The target is an RES domain-containing protein from Betaproteobacteria, and the binder is a 73-residue minibinder.

Target sequence: MFVWRISRKEFALDRTGYGASIKGQRWNSASIPAIYAGLSLGIAAMEKLVHTGSNLPLNLVVVRMTLPDDNSLYKIPPPDALPDGWSALPGSPTAATYGDSFLLNGKYLGLIVPSAVIPEARNIVINPNHPMMKEVTIEIIRNFTFDSRLRS

Starting design of the binder: QSVVFLFKVLGPRHMSKFERIEYRIYNAKQAIKKLKVQIKDAEEEGDKEAAKEDKEALKELEKELKKLEKELQ

Backbone model:
Amino acid sequence: MFVWRISRKEFALDRTGYGASIKGQRWNSASIPAIYAGLSLGIAAMEKLVHTGSNLPLNLVVVRMTLPDDNSLYKIPPPDALPDGWSALPGSPTAATYGDSFLLNGKYLGLIVPSAVIPEARNIVINPNHPMMKEVTIEIIRNFTFDSRLRS
Amino acid sequence: QSVVFLFKVLGPRHMSKFERIEYRIYNAKQAIKKLKVQIKDAEEEGDKEAAKEDKEALKELEKELKKLEKELQ
Repeated sequence: MFVWRISRKEFALDRTGYGASIKGQRWNSASIPAIYAGLSLGIAAMEKLVHTGSNLPLNLVVVRMTLPDDNSLYKIPPPDALPDGWSALPGSPTAATYGDSFLLNGKYLGLIVPSAVIPEARNIVINPNHPMMKEVTIEIIRNFTFDSRLRS
Repeated sequence: QSVVFLFKVLGPRHMSKFERIEYRIYNAKQAIKKLKVQIKDAEEEGDKEAAKEDKEALKELEKELKKLEKELQ
């Protein structure tokens, strides 16, 4: 299974998830490592864009992560099982608590959830400390540049 | 015994509340160590934007570490 990140080159091959642990993200609290990716390159690019300031970043690359195809490794909650307010902006304490439980429990390699940006799309939160992380490959595919019309 | 070893072998469901806080302290310290190297590298390369972003992230992570250490005692 392929999942995608748009990342600065210096962070592209990270397997630790410490970047997301600095402040926390939607599905993890600070000090809890996690790796975020989109199930498509399109949603990964959109996620990067909405978290970008007024200037489009340079030195971006397309990262492909290849995950094991074993469905038992993934938690895929139906939308009605997600915590109330999971999609709140700019963040969601209930989503972070839900994701912390997944990361700290250690049962699954990945948590597959809707995007708060485009709810029809899917993101994955990867547990970097799961034993099956050893079967994950991470590859830089190419350089990436946002079209300059996205920030005129 | 190392709390990192317990997490990697047994998972957090076999850890006390305090052991989980110690695990988070360990992770925060590792992230700080890595981030300090990244700031030094960015400054040596003259990448002022990367250095500024990483210094801001370092400040927030150090705040979180202090909070966790206070929760532990």

Every structure and every effect on binding described here was computed, not measured at the bench.

## Variant 1: F7Y + R13M + Y23L + A31S

Four replacements were made together in the starting design, and computed binding went down, so the starting design remained the current lead. Phe7, in the binder's first helix, had packed on the target's Asn129. Tyr23, in the second helix, had packed on the target's Leu104 and hydrogen-bonded to Asn129. Arg13, in the loop between these helices, and Ala31, in the second, had made only slight contact. The variant had no reliable modelled pose, so its new contacts cannot be read. One plausible cost is at position 23, where Leu cannot replace Tyr's hydrogen bond.

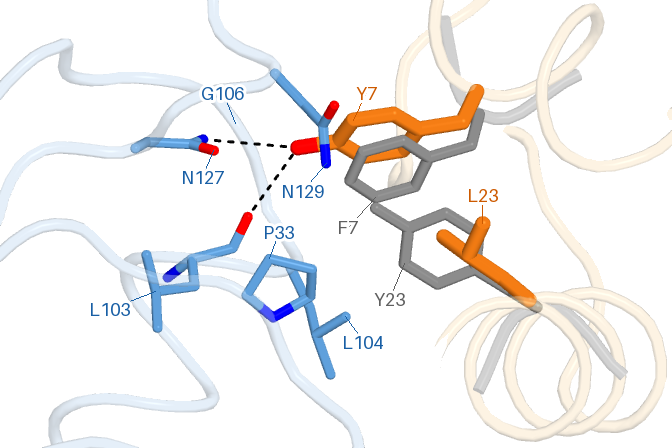
Binder replacements F7Y and Y23L near target residues Leu104, Gly106, Asn127 and Asn129, with the old side chains in gray, the new ones in orange and the target's residues in blue. Throughout, dashed lines are the polar contacts of just the one model drawn; the text follows the consensus of the predictions, so the two can differ.

## Variant 2: P12F + Q30R

This pair also lowered computed binding, and the starting design stayed in the lead. Pro12, in the loop after the first helix, had packed on the target's Leu104 and Asn105, while Gln30, in the second helix, had packed on the target's Tyr18. No trustworthy pose came out for the variant. Arg30 is longer than Gln and positively charged, which may have suited the place beside Tyr18 less well, but the two replacements were not separated.

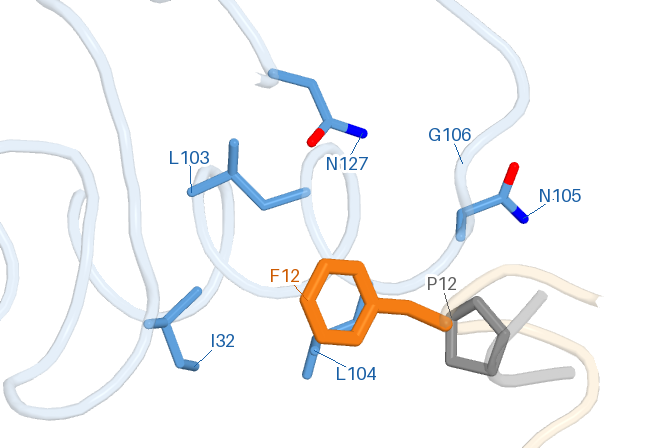
Binder replacement P12F near target residues Leu103, Leu104 and Asn105, with the variant laid onto the earlier design's pose.

## Variant 3: M15T + R24G

With these two replacements the modelled interface deteriorated, and the lead did not change. Met15, in the loop, had no steady contact with the target. Arg24, in the second helix, had done much more: its side chain hydrogen-bonded to the target's Ser31 and to the backbone of Ala30, and packed on Ile32. Gly has no side chain to do any of this, which probably explains at least part of the loss, although the variant's own pose was too uncertain to check.

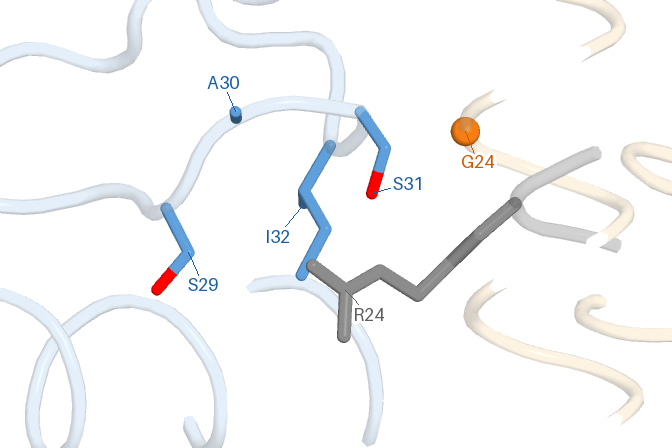
Binder replacement R24G near target residues Ala30, Ser31 and Ile32.

## Variant 4: R24I

Here Arg24 was replaced alone, and computed binding again fell, leaving the starting design in front. Because nothing else changed, the drop belongs to this position. Ile could still offer a greasy surface to the target's Ile32, but it cannot form the hydrogen bonds that Arg24 had made to Ser31 and the backbone of Ala30. Their loss is the likely reason, though the model did not settle on a pose that would confirm it.

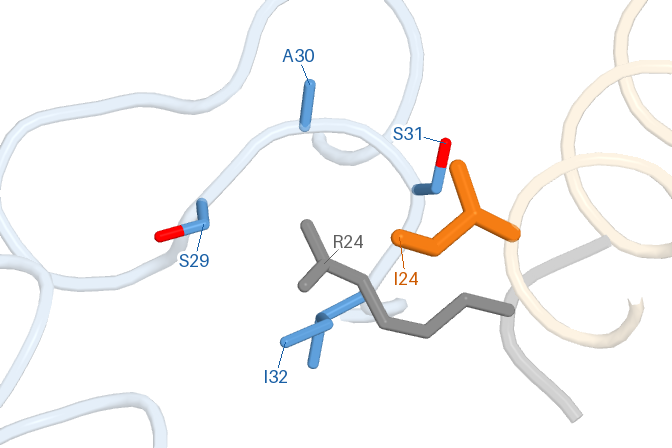
Binder replacement R24I near target residues Ala30, Ser31 and Ile32.

## Variant 5: E64K + L68P

The outcome was poorer predicted binding, and the variant was set aside. Both positions lie in the binder's third helix. Glu64 had packed on the target's Ala30, and Leu68 had only brushed Ser31. Pro tends to disrupt helices, so L68P may have disturbed the surface that presents position 64. With no dependable pose and no separate test, E64K cannot be judged from this result.

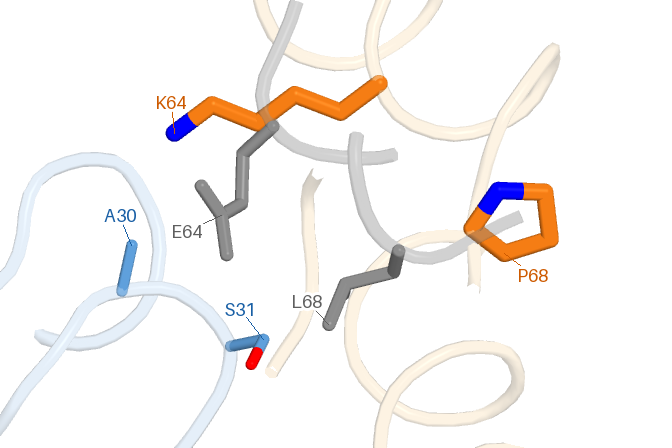
Binder replacements E64K and L68P near target residues Ala30 and Ser31.

## Variant 6: Y23W + R24L

Computed binding dropped for this neighbouring pair in the second helix, and the starting design was kept. Tyr23 had packed on the target's Leu104 and hydrogen-bonded to Asn129, and Arg24 had held Ser31 and the backbone of Ala30. Leu24, like Ile24 before it, has no polar group with which to replace Arg's hydrogen bonds. Whether Trp23 helped or hurt is unknown, since the variant's placement was unclear.

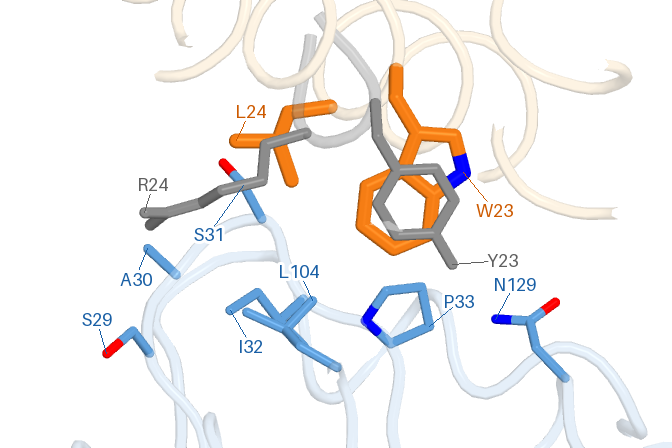
Binder replacements Y23W and R24L near target residues Ala30, Ser31, Leu104 and Asn129.

## Variant 7: K8H + R13N + N27L + E64R

This group of four made the modelled interface worse, so none of it was carried forward. Lys8, in the first helix, and Arg13, in the loop, had touched the target only lightly. Asn27, in the second helix, had packed on the target's Tyr18 and Pro33 and hydrogen-bonded to the backbone of Ser31, while Glu64 had packed on Ala30. Leu27 could not keep that hydrogen bond, a likely cost, but the pose was unreliable and the four effects remain entangled.

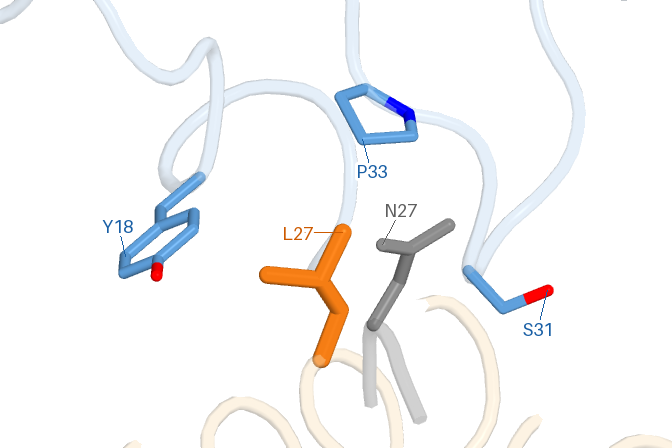
Binder replacement N27L near target residues Tyr18, Ser31 and Pro33.

## Variant 8: R24E + L61F

Once more computed binding declined, and the starting design held its place. Arg24 had its hydrogen bonds to Ser31 and the backbone of Ala30, and Leu61, in the third helix, had packed on the target's Ile22. Glu24 reverses Arg's charge, which may have upset the contacts there. L61F was not tested by itself, and the model gave no firm pose from which to assess the larger Phe.

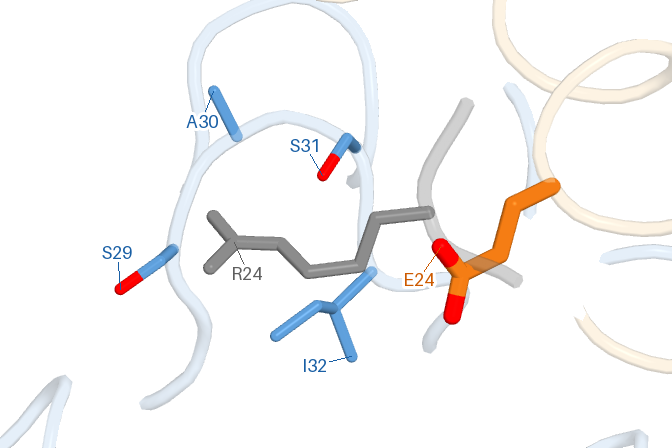
Binder replacement R24E near target residues Ala30, Ser31 and Ile32.

## Variant 9: R20Q + L35A

Computed binding went up with these two replacements in the second helix, and the variant became the current lead. Arg20 had no steady contact, and Gln20 only grazed the target's Leu104. Leu35 had packed on Ile22, and the smaller Ala35 still did. Nearby, Ala31 now packed on Ile22 and Lys34 on Gly19, although Asn27 lost its hydrogen bond to the backbone of Ser31. The smaller side chain may have let the neighbouring residues settle closer, but R20Q cannot be excluded as a contributor.

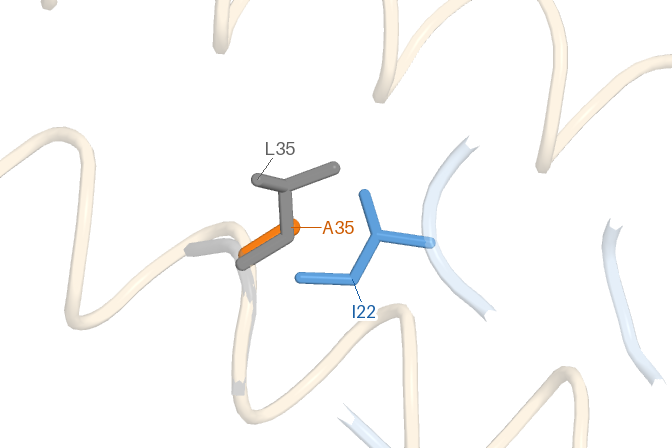
Binder replacement L35A near target residue Ile22, with the old binder laid onto the new pose.

## Variant 10: K8Q

This single replacement improved the modelled interface and became the new lead. Lys8 had barely met the target's Asn129, whereas Gln8 packed on it and hydrogen-bonded to it. Phe7 also gained packing on Leu104, and Ala57, in the third helix, on Ile22. Arg24 lost its hydrogen bonds to Ser31 and the backbone of Ala30, yet the balance was favourable. A neutral, polar side chain seems well matched to Asn129.

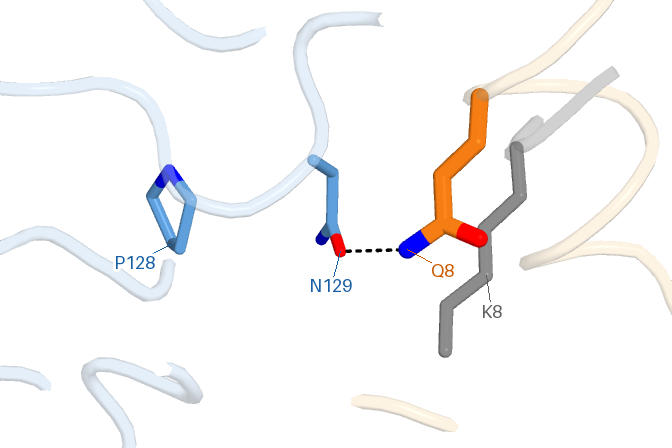
Binder replacement K8Q near target residues Pro128 and Asn129.

## Variant 11: R13D + D41E

Predicted binding rose again, and both replacements were carried forward. Arg13 had only skimmed the target's Lys107, and Asp13 made no steady contact. Glu41, in the second helix, came near the target's Glu10, a like charge that should not help by itself. Asn27 gained a hydrogen bond to Tyr18, which may have contributed. The direct contacts of the two new residues do not explain the gain.

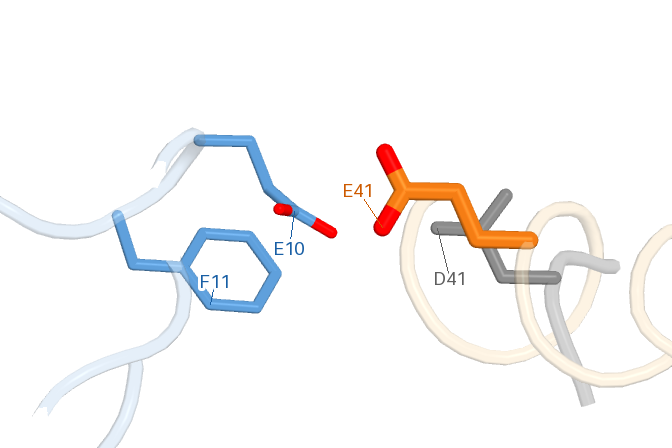
Binder replacement D41E near target residues Glu10 and Phe11.

## Variant 12: N27W + A28S

Computed binding fell sharply, and the lead was unchanged. Asn27 had hydrogen-bonded to the target's Tyr18 and packed on Tyr18 and Pro33, while Ala28, beside it in the second helix, had only grazed Ser31. Trp is far bulkier than Asn and may not have fitted this occupied spot. No convincing pose was available to test that idea, and A28S was not separated from it.

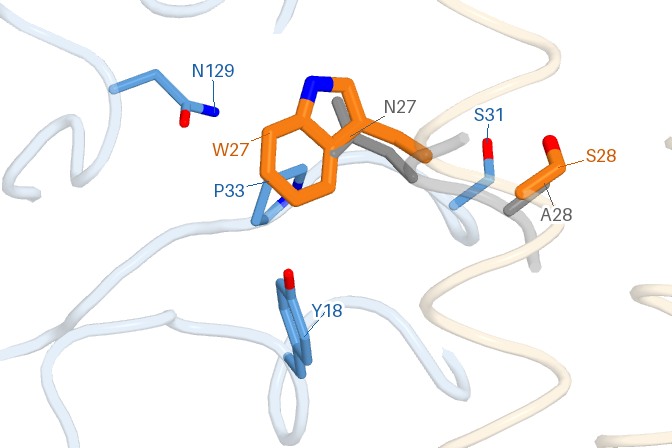
Binder replacements N27W and A28S near target residues Tyr18, Ser31 and Pro33.

## Variant 13: E45F + E64K

The modelled interface improved, making this variant the current lead. Glu45, near the end of the second helix, had formed a salt bridge with the target's Arg8 but also sat close to the like-charged Glu10. Phe45 had no steady contact. In the third helix, Glu64 had only touched Ser31, whereas Lys64 packed on Ala30. Arg24 lost its packing on Ile32. Relief from the repulsion at Glu10 may have offset the lost salt bridge, but the pair shares the credit.

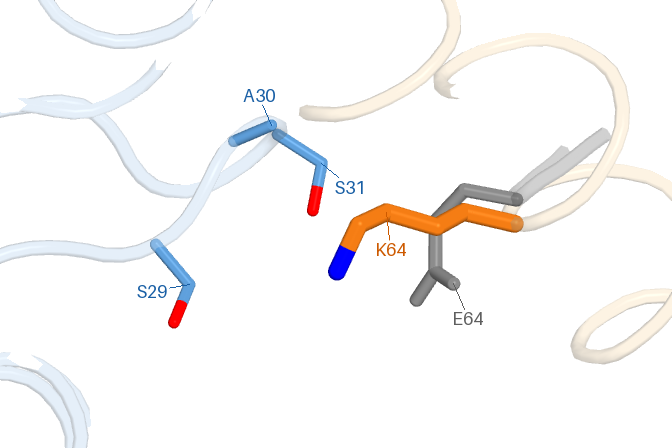
Binder replacement E64K near target residues Ser29, Ala30 and Ser31.

## Variant 14: Y26W + A35L

A large drop in computed binding followed, and the variant was not kept. Tyr26, in the second helix, had lightly touched the target's Tyr18, and Ala35 had packed on Ile22. Both new side chains are larger than the old ones, so crowding is a reasonable suspicion. It agrees with the earlier gain that accompanied L35A, but neither replacement was isolated and the pose was not dependable.

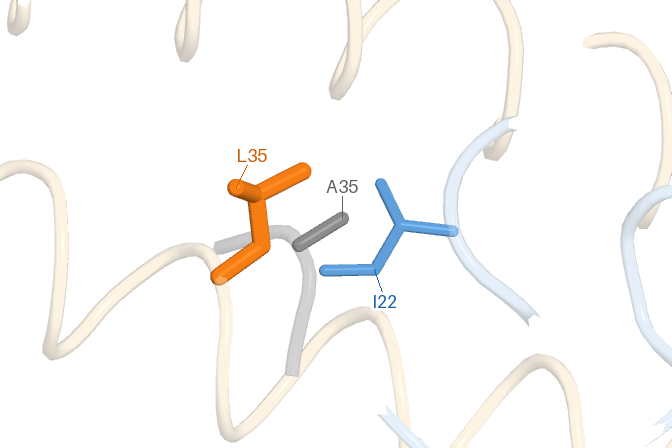
Binder replacement A35L near target residue Ile22.

## Variant 15: F7L + D13N

Predicted binding was far weaker, and the lead stood. Phe7 had packed on the target's Leu104, Gly106 and Asn129, but Leu7 merely brushed Asn129. Asn13 formed a backbone-to-backbone hydrogen bond with Asn105, and Arg24 regained contacts with Ser31 and Ile32. Against that, Gln8 lost its packing on Asn129 and Asn27 its hydrogen bond to Tyr18. Losing the broad aromatic ring at position 7 probably mattered, though D13N changed as well.

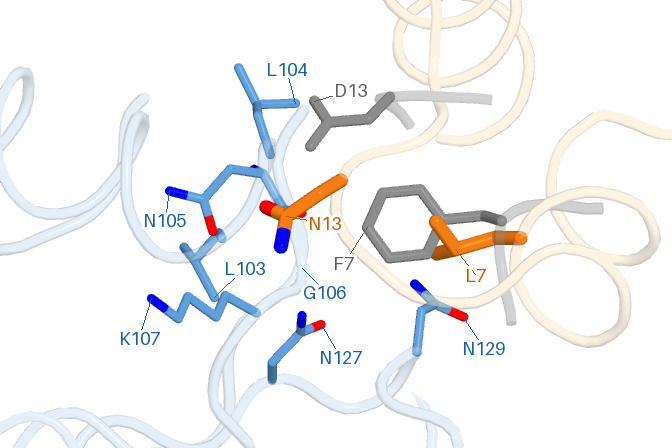
Binder replacements F7L and D13N near target residues Leu104, Asn105, Gly106 and Asn129.

## Variant 16: V4I + F7Y + P12F + A31S

These four replacements raised computed binding, and together they formed the new lead. Tyr7 kept Phe7's packing on the target's Leu104, Gly106 and Asn129, and added hydrogen bonds to Asn127 and to the backbone of Leu103. Phe12 packed on Leu104 and made a backbone-to-backbone hydrogen bond with it, where Pro12 had packed on Asn105. Ser31 kept its packing on the target's Ser21 and gained a hydrogen bond to it, while Ile4, like Val4, hardly touched Asn129. The added polar groups on Tyr7 and Ser31 plausibly helped, but the credit belongs to the group.

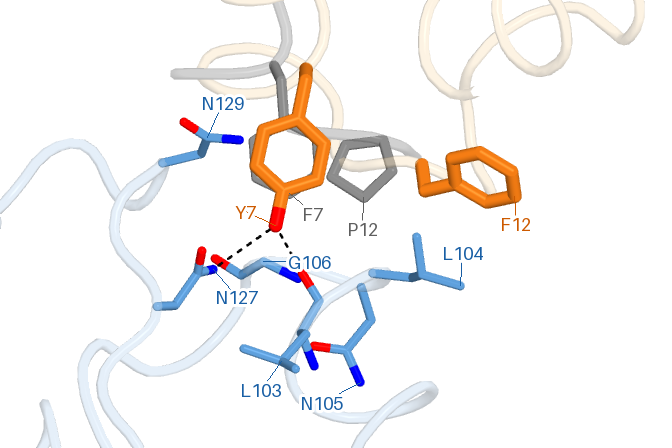
Binder replacements F7Y and P12F near target residues Leu103, Leu104, Gly106, Asn127 and Asn129.

## Variant 17: A28V + F45E

Computed binding stayed about level, so the existing lead was retained. Val28 packed on the target's Ser31, which Ala28 had only grazed. Phe45 had lightly touched Arg8 and Glu10; Glu45 restored the salt bridge with Arg8 but again placed a like charge near Glu10. Attraction and repulsion may roughly have cancelled.

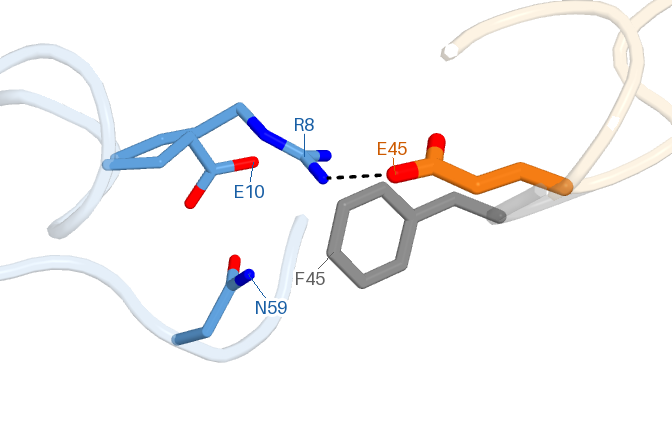
Binder replacement F45E near target residues Arg8 and Glu10.

## Variant 18: Q30R + F45E

This time the modelled interface deteriorated, and the lead was kept. Glu45 made the same salt bridge with Arg8 and the same close approach to Glu10 as in the previous variant. Arg30 still packed on the target's Tyr18, as Gln30 had, but Lys64 lost its packing on Ser31. Since F45E had been part of a level result, Q30R is the likelier burden, perhaps through its added charge, though the contacts do not settle the matter.

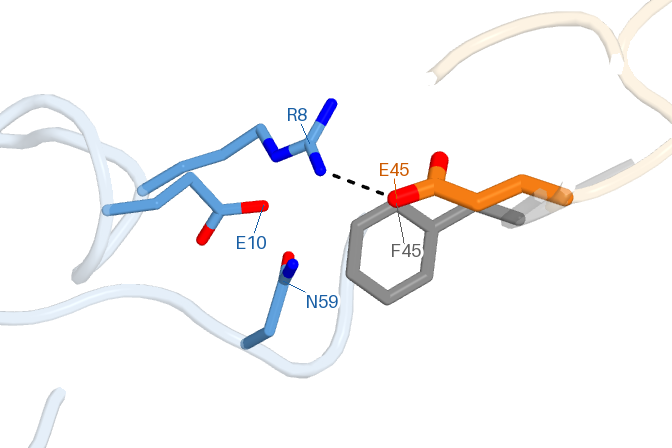
Binder replacement F45E, from the variant that also carried Q30R, near target residues Arg8 and Glu10.

## Variant 19: Y7F + K34D

Computed binding fell steeply, and the lead was unchanged. Phe7 kept its packing on the target's Asn129 but lost that on Leu104 and Gly106, along with the hydrogen bonds to Asn127 and the backbone of Leu103. In the second helix, Lys34 had packed on Tyr18, Gly19 and Ile22, whereas the shorter Asp34 reached only Tyr18. Both losses probably counted, and their shares cannot be separated.

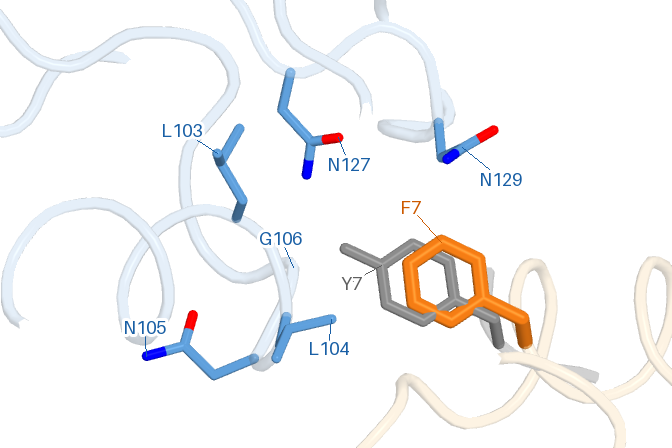
Binder replacement Y7F near target residues Leu103, Leu104, Gly106, Asn127 and Asn129.

## The final design

The best design overall was the variant carrying V4I + F7Y + P12F + A31S on top of the earlier accepted replacements. Its computed binding was far better than that of the starting design.

Final design of the binder: QSVIFLYQVLGFDHMSKFEQIEYRIYNAKQSIKKAKVQIKEAEEFGDKEAAKEDKEALKELEKKLKKLEKELQ

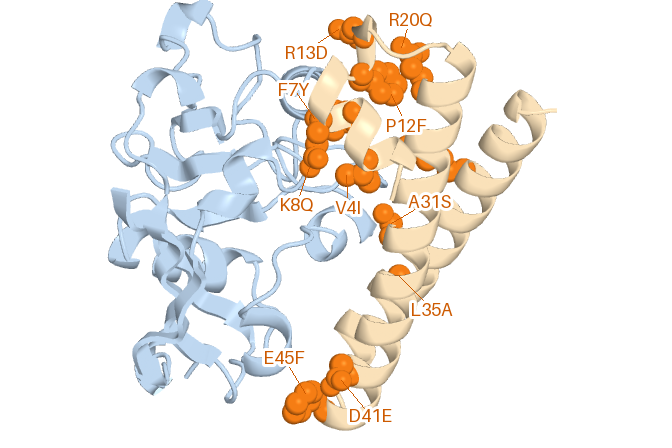
The whole final complex, with the target in pale blue, the binder in pale orange and the side chains that differ from the start shown as orange spheres.

## What this target wants from a binder

The predictions favor an aromatic residue at position 7, packed on the target's Leu104, Gly106 and Asn129. Tyr looks best because it can also hydrogen-bond, although every test there included other changes. Position 8 gives the clearest lesson: Gln, tested alone, was preferred to Lys beside Asn129. Phe12 belonged to a successful group but also to an earlier unsuccessful pair, so its value may depend on its surroundings.

Along the second helix, the predictions favor a compact polar residue at 27, near Tyr18 and Pro33; variants with Leu or Trp there did worse. They also favor Ala at 35 against Ile22, Gln rather than Arg at 30, and Lys rather than Asp at 34, all with the doubt that comes from combined changes. Replacing Arg24 hurt the starting design, even when done alone, but its hydrogen bonds were later lost without harm to the overall prediction, so its importance in the final design is open.

In the third helix, Leu61 packs on Ile22, Ala30 and Ser31, and Lys64 can bond to Ser31 and the backbone of Ala30. Near Arg8 and Glu10, a negative charge at position 45 brings both attraction and repulsion, with no clear net gain. What the predictions advise against is bulk at 27 and 35, loss of the aromatic ring at 7, and Pro within the third helix, the last resting on a single paired test.